# Side-chain replacements in a nanobody against RecX

Target, the regulatory protein RecX from a Bacillota bacterium: MTRKQNQKNQKPNNPKERAVRLLSYRNYTSAELRERLEREDYSLDEIESAIGWLEEIGYLNDQTTAELWVDHRNRFRPTGIYGLKRELEQKGVDAEIIDAVINTPEEDYDLALKLAKTRLERLKNLPTQKQYQRTAGLLQRRGFSWDVINKVLGSLFNSSLDTDL

Starting binder, a nanobody (VHH) of 118 residues: QVQLVQSGGGLVQAGGSLRLSCAASVRISGGFPWGWYRQAPGKQRELVADIRPAKFIKYADSGKGRFTISRDNAKNTVYLQMNRLKPEDTAVYYCHAFIFKEDLESAWGQGTQVTVSS

Structure prediction before any mutation:
Amino acid sequence: MTRKQNQKNQKPNNPKERAVRLLSYRNYTSAELRERLEREDYSLDEIESAIGWLEEIGYLNDQTTAELWVDHRNRFRPTGIYGLKRELEQKGVDAEIIDAVINTPEEDYDLALKLAKTRLERLKNLPTQKQYQRTAGLLQRRGFSWDVINKVLGSLFNSSLDTDL
Amino acid sequence: QVQLVQSGGGLVQAGGSLRLSCAASVRISGGFPWGWYRQAPGKQRELVADIRPAKFIKYADSGKGRFTISRDNAKNTVYLQMNRLKPEDTAVYYCHAFIFKEDLESAWGQGTQVTVSS
């Protein structure tokens, strides 16, 4: 009982207040919130109690958070199934949730096609081979599967590409 | 126990407007979110809008541009103005606030049915 009391920042003794304030500024997954509260020196028992309470009242929900992330990506930065999975894994979302929220193959194809068409409008002054290469590279960096990439490129370059070496 | 008493709501035709009110029995701190959720049959409860610290306002995409949240501190009341209502807005709407006593607690209003007919 010799530990001196720390009053520097008037941090709440339990993490409920802190967690609600963090969630009011941005979305967190349960894993992200847990990690943040651990870095702020709350005990594991306090953290798990706060997370359980937030989940019970519906203020923290990894399914909902993952769905919002996917929706935002689809609207503003189209990202393929592998890219979405990678991002959600980095956010600590359980694999079962990830599999439930990522795009279907049909949605993935439509997003990749739209993205590729938009990019090709900026590449019209380049040789066809460079258009193909840059478009393929973009789709790969955005995490689309090779099957989707091949379908999209086949659709867009079908009659102008006779050099499938 | 803090009471959040809701009023407003009801049946309205598509394109119409409703204003929901939620009066708190005590002052609600501006340090925590205060706002509205809704739950349609068979769906999870979802945020509609809330007023956050520093008067930052968050709107769910489903109501952005059509819904406006405000609060009147003198009356301890938060309002949701809903314009251009759609059948998809049909749900029970709940007011929610955080209250600090000895620990932080969650308080919900009783719920108000909003039904939008085509």
């Amino acid at each position: 009982m010799t530990r001196k009391q720390n009053q520097k920042n008037q941090k709440p003794n339990n993490p409920k207040e802190r967690a609600v304030r963090l969630l009011s500024y941005r979305n967190y997954t349960s894993a992200e919130l847990r990690e943040r509260l651990e870095r702020e020196d709350y005990s594991l028992d306090e953290i798990e109690s706060a997370i359980g309470w937030l989940e019970e009242i519906g203020y923290l929900n990894d399914q909902t958070t993952a769905e919002l992330w996917v929706d935002h990506r689809n609207r503003f930065r189209p990202t393929g199934i592998y890219g979405l999975k990678r991002e959600l894994e980095q956010k600590g979302v359980d694999a079962e949730i990830i599999d439930a929220v990522i795009n279907t193959p049909e949605e993935d194809y439509d997003l990749a096609l739209k993205l590729a068409k938009t990019r090709l409008e900026r590449l019209k002054n380049l040789p066809t081979q460079k258009q193909y290469q840059r478009t393929a590279g973009l789709l790969q960096r955005r995490g689309f599967s090779w099957d989707v990439i091949n379908k999209v490129l086949g659709s867009l370059f079908n009659s102008s590409l006779d050099t499938d070496l | 126990q803090v009471q959040l008493v809701q009023s407003g709501g009801g049946l309205v035709q598509a394109g119409g407007s409703l204003r929901l009110s939620c009066a708190a029995s005590v002052r609600i701190s501006g340090g925590f979110p205060w706002g509205w959720y809704r739950q349609a049959p068979g769906k999870q409860r979802e945020l509609v809008a809330d007023i956050r610290p520093a008067k930052f306002i968050k709107y769910a995409d489903s109501g952005k541009g059509r819904f406006t949240i405000s609060r009147d501190n003198a009356k301890n009341t938060v309002y949701l103005q809903m314009n251009r209502l759609k059948p998809e807005d049909t749900a029970v709407y709940y007011c929610h606030a955080f209250i600090f006593k000895e620990d932080l607690e969650s308080a919900w209003g009783q719920g108000t049915q909003v039904t939008v007919s085509s």

The site lay mostly on helices of the target. V20, W53, I57 and the loop residue Y59 formed a hydrophobic patch, bordered by the charged K16, E17 and R21. All structures and binding outcomes described here were computed, not measured. Residues are numbered sequentially along each chain, without an antibody numbering scheme.

In the starting binder, F98, L104 and S106 of CDR3 covered the patch. F32 of CDR1 lay against target E17, V20 and R21, R52 of CDR2 hydrogen-bonded to the backbone of target S24, and framework Y37 rested on target Y59.

## 1. D103H

Following D103H, predicted binding to the target was essentially unaltered. The CDR3 aspartate had made a hydrogen bond to target N14 and a salt bridge with K16, whereas histidine found no lasting partner. Binder S106 gained contact with target W53. The lost polar contacts may have been worth little, or may have been offset. The starting design remained the running best.

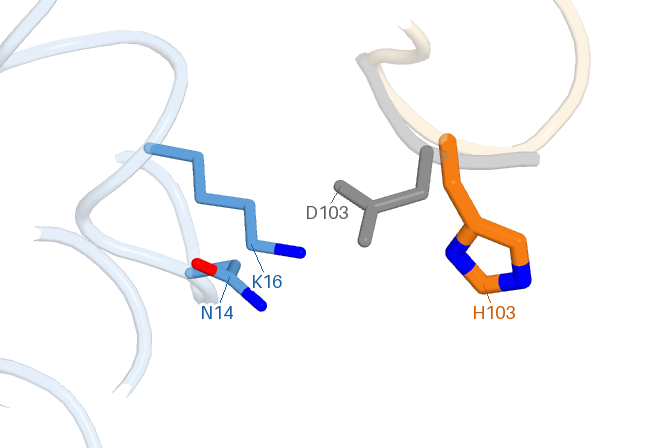
D103H beside target N14 and K16, with the old side chain in gray, the new one in orange and target residues in blue. Throughout, dashed lines are the polar contacts of just the one model drawn; the description keeps to bonds found in a majority of the models.

## 2. S106F

The binder with S106F was predicted to underperform the running best. Serine at this CDR3 position had sat against target I57, but with phenylalanine the complex could not be modelled reliably. The ring may have been too bulky for the space, despite its hydrophobic neighbors. Serine was kept.

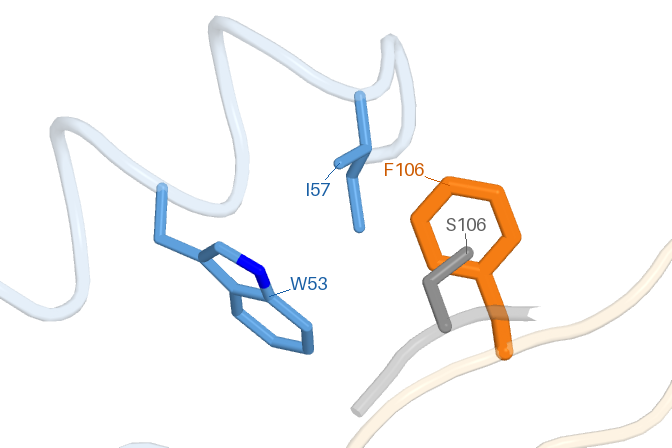
S106F with target W53 and I57.

## 3. S106G

S106G was predicted to weaken binding. It removed the side chain that had touched target I57, and the binder's placement became uncertain. Since both enlarging and removing the side chain hurt, serine's particular size or backbone preferences may have mattered. The running best was unchanged.

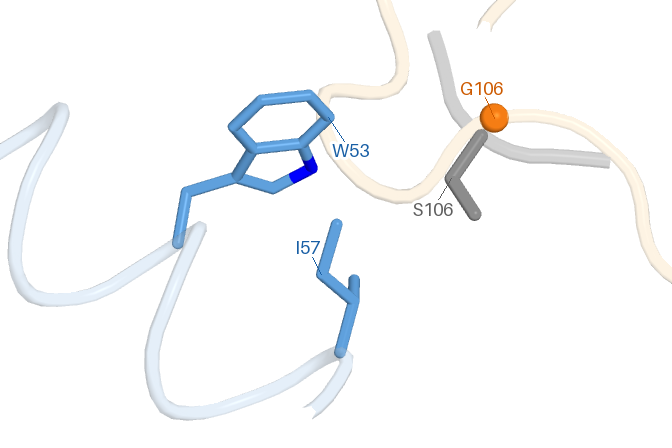
S106G laid onto the earlier design's pose, near target W53 and I57.

## 4. F100R

In the predictions, the F100R variant looked like a far better binder than the running best. The CDR3 phenylalanine had only grazed target E17, while arginine formed a salt bridge with it. Pairing with this carboxylate apparently outweighed two costs: the arginine lay near the target's similarly charged R21, and binder F32 lost its contact with that residue. This design became the running best.

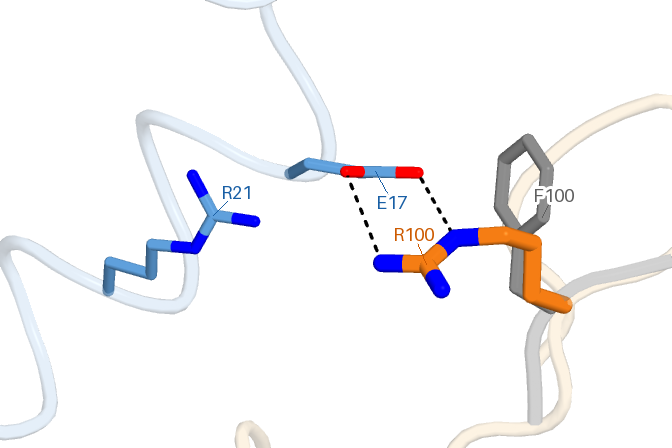
F100R with target E17 and R21.

## 5. L104V

With L104V in the binder, computed binding worsened. Leucine in CDR3 had lain against target K16, E17, V20 and W53, and the shorter valine kept all of these except V20. Binder P33 gained contact with target S24, but leucine's reach into the hydrophobic patch was probably worth more. Leucine stayed.

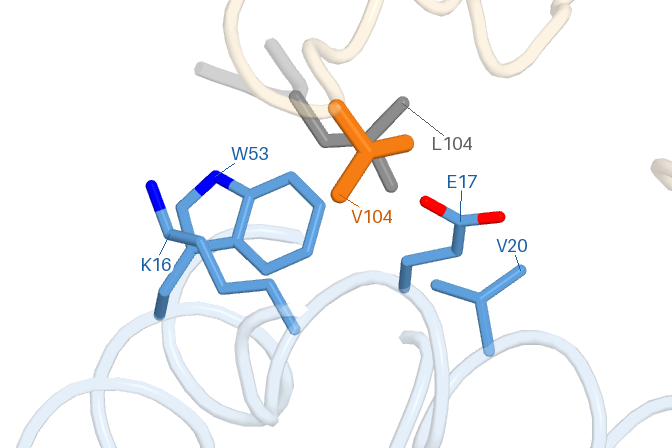
L104V among target K16, E17, V20 and W53.

## 6. F98I

The F98I variant was predicted to lose much of its affinity for the target. F98 of CDR3 had spanned target V20, W53, I57 and Y59, and no dependable pose emerged with isoleucine. Hydrophobicity alone seemed insufficient here, perhaps because a branched aliphatic group cannot fill the space as a broad aromatic ring does. The replacement was dropped.

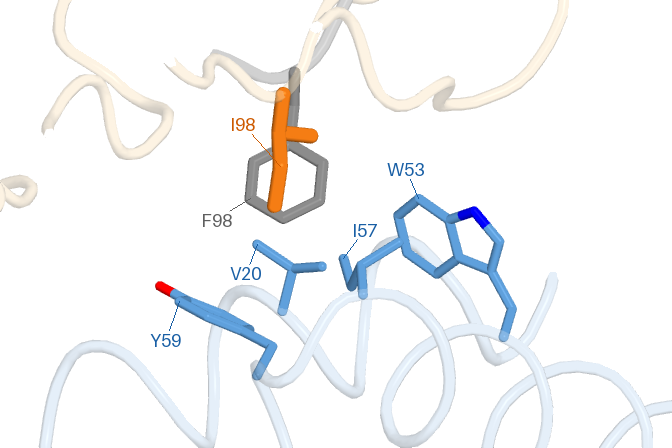
F98I with target V20, W53, I57 and Y59.

## 7. S106T

Following S106T, modelled binding was sharply reduced. Threonine lay against target W53, where serine had touched I57, and binder F32 regained contact with target R21. These modest shifts did not explain so large a loss, although the added branch may have disturbed the shape of CDR3. The running best still carried F100R alone.

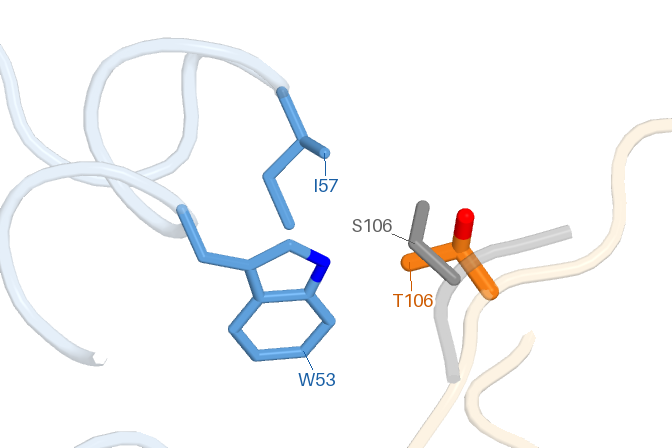
S106T beside target W53 and I57.

## 8. K58R

The binder with K58R was predicted to outbind the running best. The CDR2 lysine had no stable partner, while arginine lightly touched target N27, T64 and L68. In the binder's framework, Y37 gained packing against target I57 and G58, and R45 hydrogen-bonded to the backbone of target E56. Binder D61 lost its salt bridge with target R75, and binder S106 left target I57.

Because the charge was conserved, the benefit may have come from arginine's broader guanidinium group and a small shift in how the binder sat. K58R was carried forward, making K58R+F100R the running best.

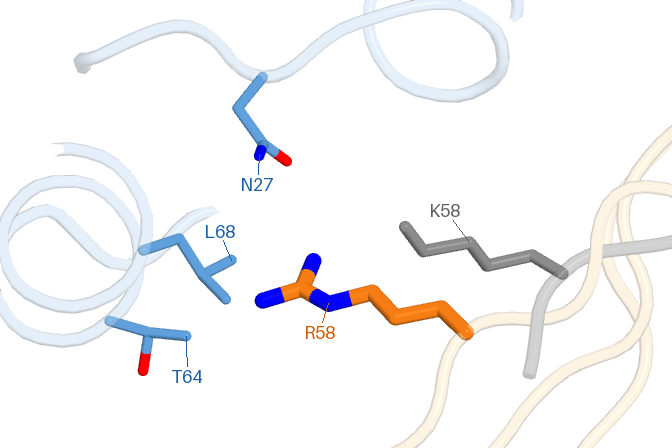
K58R with target N27, T64 and L68.

## 9. F32L

F32L was predicted to weaken binding greatly. In the running best, this CDR1 ring lay across target E17, V20 and, once more, R21. Leucine left the complex poorly defined. A flat ring probably covered the valine and the aliphatic stems of its charged neighbors better than leucine could, and F32 was retained.

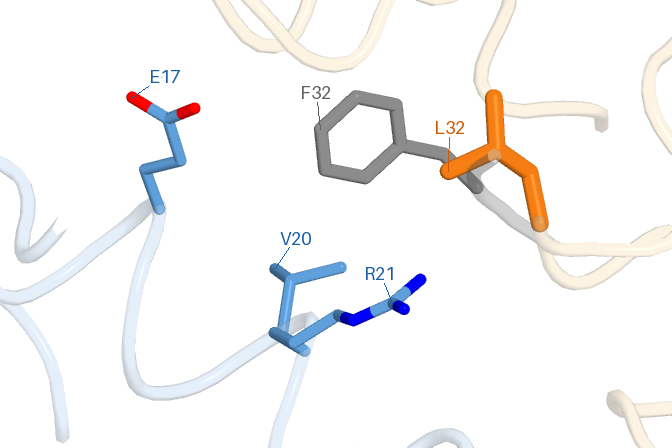
F32L next to target E17, V20 and R21.

## 10. E105G

As modelled, the E105G variant looked like a much worse binder than the running best. The CDR3 glutamate had only brushed target W53, yet the glycine design had no reliable placement. So faint a contact did not account for the loss; added loop flexibility was one possible cause. Glutamate was kept.

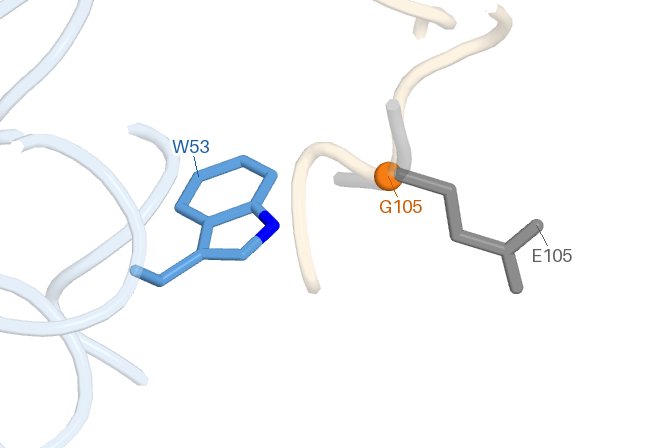
E105G laid onto the earlier design's pose, beside target W53.

## 11. R58N

The computed verdict on R58N was that binding worsened. Asparagine did not maintain arginine's light contacts with target N27, T64 and L68. Binder Y37 lost target I57 and G58, and binder P33 lost target Y59. Meanwhile, binder D61 recovered its salt bridge with target R75, and binder D103 and S106 met target K16 and I57, respectively.

This partly reversed the changes seen with K58R, suggesting that arginine supported the more favorable seating. R58 stayed.

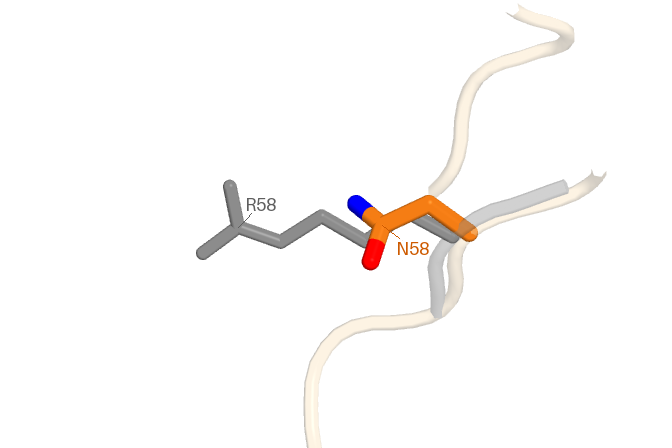
R58N with the old binder laid onto the new pose and no target residue close enough to draw.

## 12. S106P

The S106P variant was expected to lose a great deal of affinity. Serine by now rested on target W53, and proline did the same. Binder P33 lost target Y59 and binder Y37 lost target I57 and G58, while binder H96 gained target Y59 and binder D61 paired with target R75. Proline restricts the backbone and lacks an amide hydrogen, so it may have distorted CDR3 and shifted the wider interface. It was not adopted.

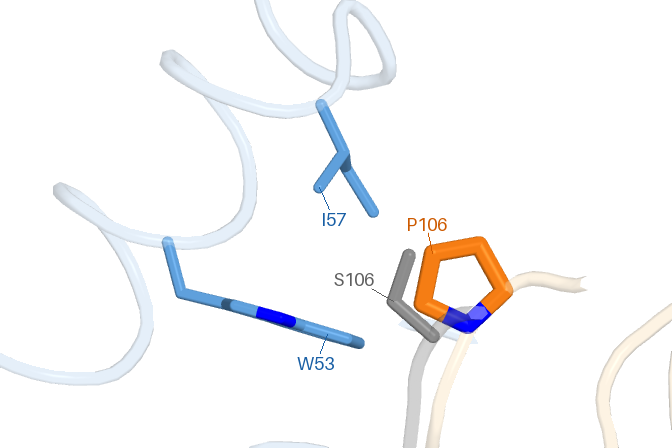
S106P with target W53 and I57.

## 13. D50I

Following D50I, predicted binding fell steeply. The CDR2 aspartate had made only marginal contact with target Y59, and the isoleucine design could not be placed with confidence. The contacts offered little explanation, though D50 may have helped organize nearby binder side chains. The running best stood.

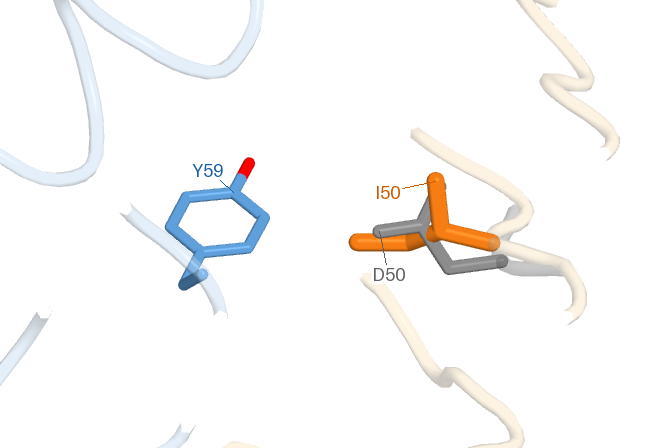
D50I laid onto the earlier design's pose, near target Y59.

## 14. L104N

The binder with L104N was predicted to fall far short of the running best. Leucine had contacted target K16, E17, V20 and W53, whereas asparagine, similar in size but polar, gave no trustworthy pose. Together with L104V, this suggested that the position needed both reach and a nonpolar surface. L104 was retained.

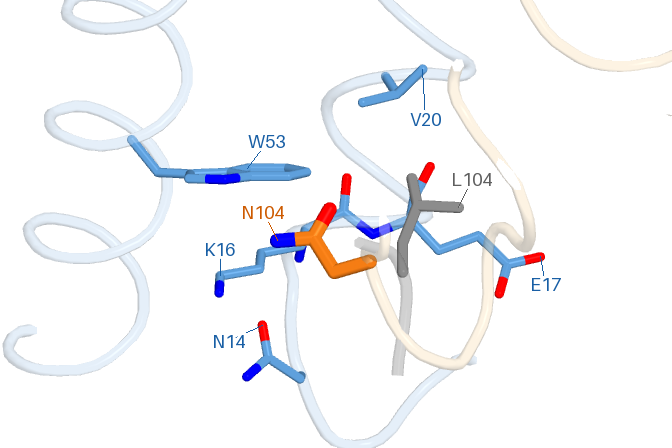
L104N laid onto the earlier design's pose, with target N14, K16, E17, V20 and W53.

## 15. P33D

P33D was predicted to weaken binding severely. The CDR1 proline had rested against target V20 and Y59, and with aspartate the binding arrangement was unresolved. A carboxylate was probably costly to strip of water beside this hydrophobic surface. The replacement was discarded.

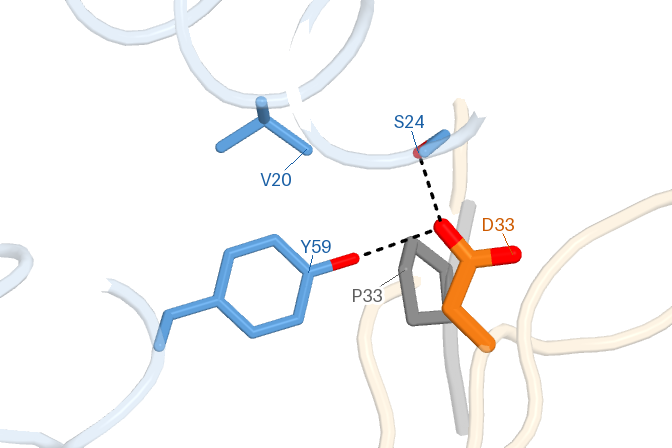
P33D with target V20, S24 and Y59.

## 16. P33S

In the predictions, the P33S variant looked like a better binder than the running best. Serine kept proline's contact with target Y59 but not with V20. In the binder's CDR2, R52 gained a hydrogen bond to target N27, and F56 settled against target Y25 and R26. Binder L104 lost contact with target W53.

A small, neutral residue may have let the neighboring loop fit more closely, without proline's rigidity or aspartate's charge. P33S joined K58R+F100R in the running best.

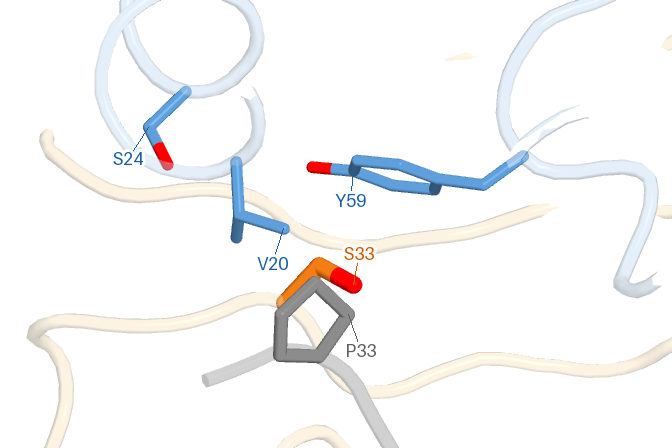
P33S with target V20, S24 and Y59.

## 17. D103S

With D103S in the binder, computed binding worsened greatly. D103 no longer had a persistent target contact in the running best, yet serine left the pose uncertain. Direct contacts did not explain this, and histidine had been tolerated here in the starting design. Either the substitute or the changed background could have made the difference. Aspartate stayed.

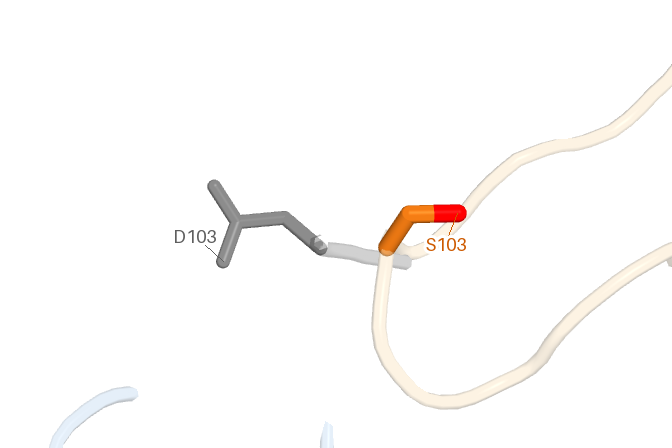
D103S, with no target residue near enough to be drawn.

## 18. R100S

The R100S variant was predicted to suffer a large loss of affinity. Arginine had formed a salt bridge with target E17 while lying near R21, and the serine design yielded no reliable complex. Serine, like the original phenylalanine, had no charge to offer the glutamate, which supported the inference that the salt bridge mattered. R100 was kept.

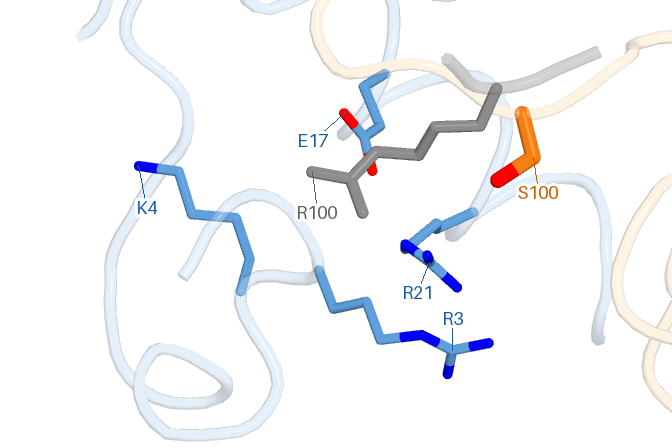
R100S laid onto the earlier design's pose, with target R3, K4, E17 and R21.

## The final design

The best design overall was P33S+K58R+F100R: QVQLVQSGGGLVQAGGSLRLSCAASVRISGGFSWGWYRQAPGKQRELVADIRPAKFIRYADSGKGRFTISRDNAKNTVYLQMNRLKPEDTAVYYCHAFIRKEDLESAWGQGTQVTVSS

It was predicted to bind far better than the starting nanobody, and its interface was modelled with confidence. In this complex, binder R58 lay against target Y59 and L68 and hydrogen-bonded to the backbone of Y59. The framework also took part, with Y37 and W108 against target I57, R45 bonded to the backbone of target E56, and K64 in a salt bridge with target D71.

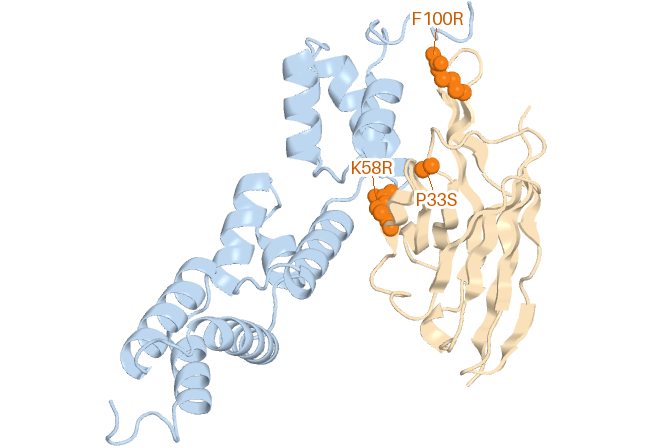
The whole final complex, with the target in pale blue, the binder in pale orange and the side chains of P33S+K58R+F100R as orange spheres.

## What this target wanted from a binder

The predictions favored broad nonpolar coverage of the target's hydrophobic patch. That meant an aromatic ring at binder position 98 over target V20, W53, L54, I57 and Y59, another at position 32 against target V20 and R21, and leucine at 104 against target E17 and V20.

Around the patch, they favored arginine at binder position 100 to pair with target E17, the largest single predicted gain, and arginine at 58 to reach target Y59 and L68. Small, neutral serine suited position 33 and came with added contacts from binder R52 and F56 along target Y25 to N27.

The predictions argued against trading either aromatic ring for an aliphatic group, shortening binder L104 or making it polar, and placing a negative charge at 33. They also favored leaving binder S106, D50 and E105 alone and avoiding serine at 103. Those positions made modest target contact or none, yet replacements there carried large predicted losses.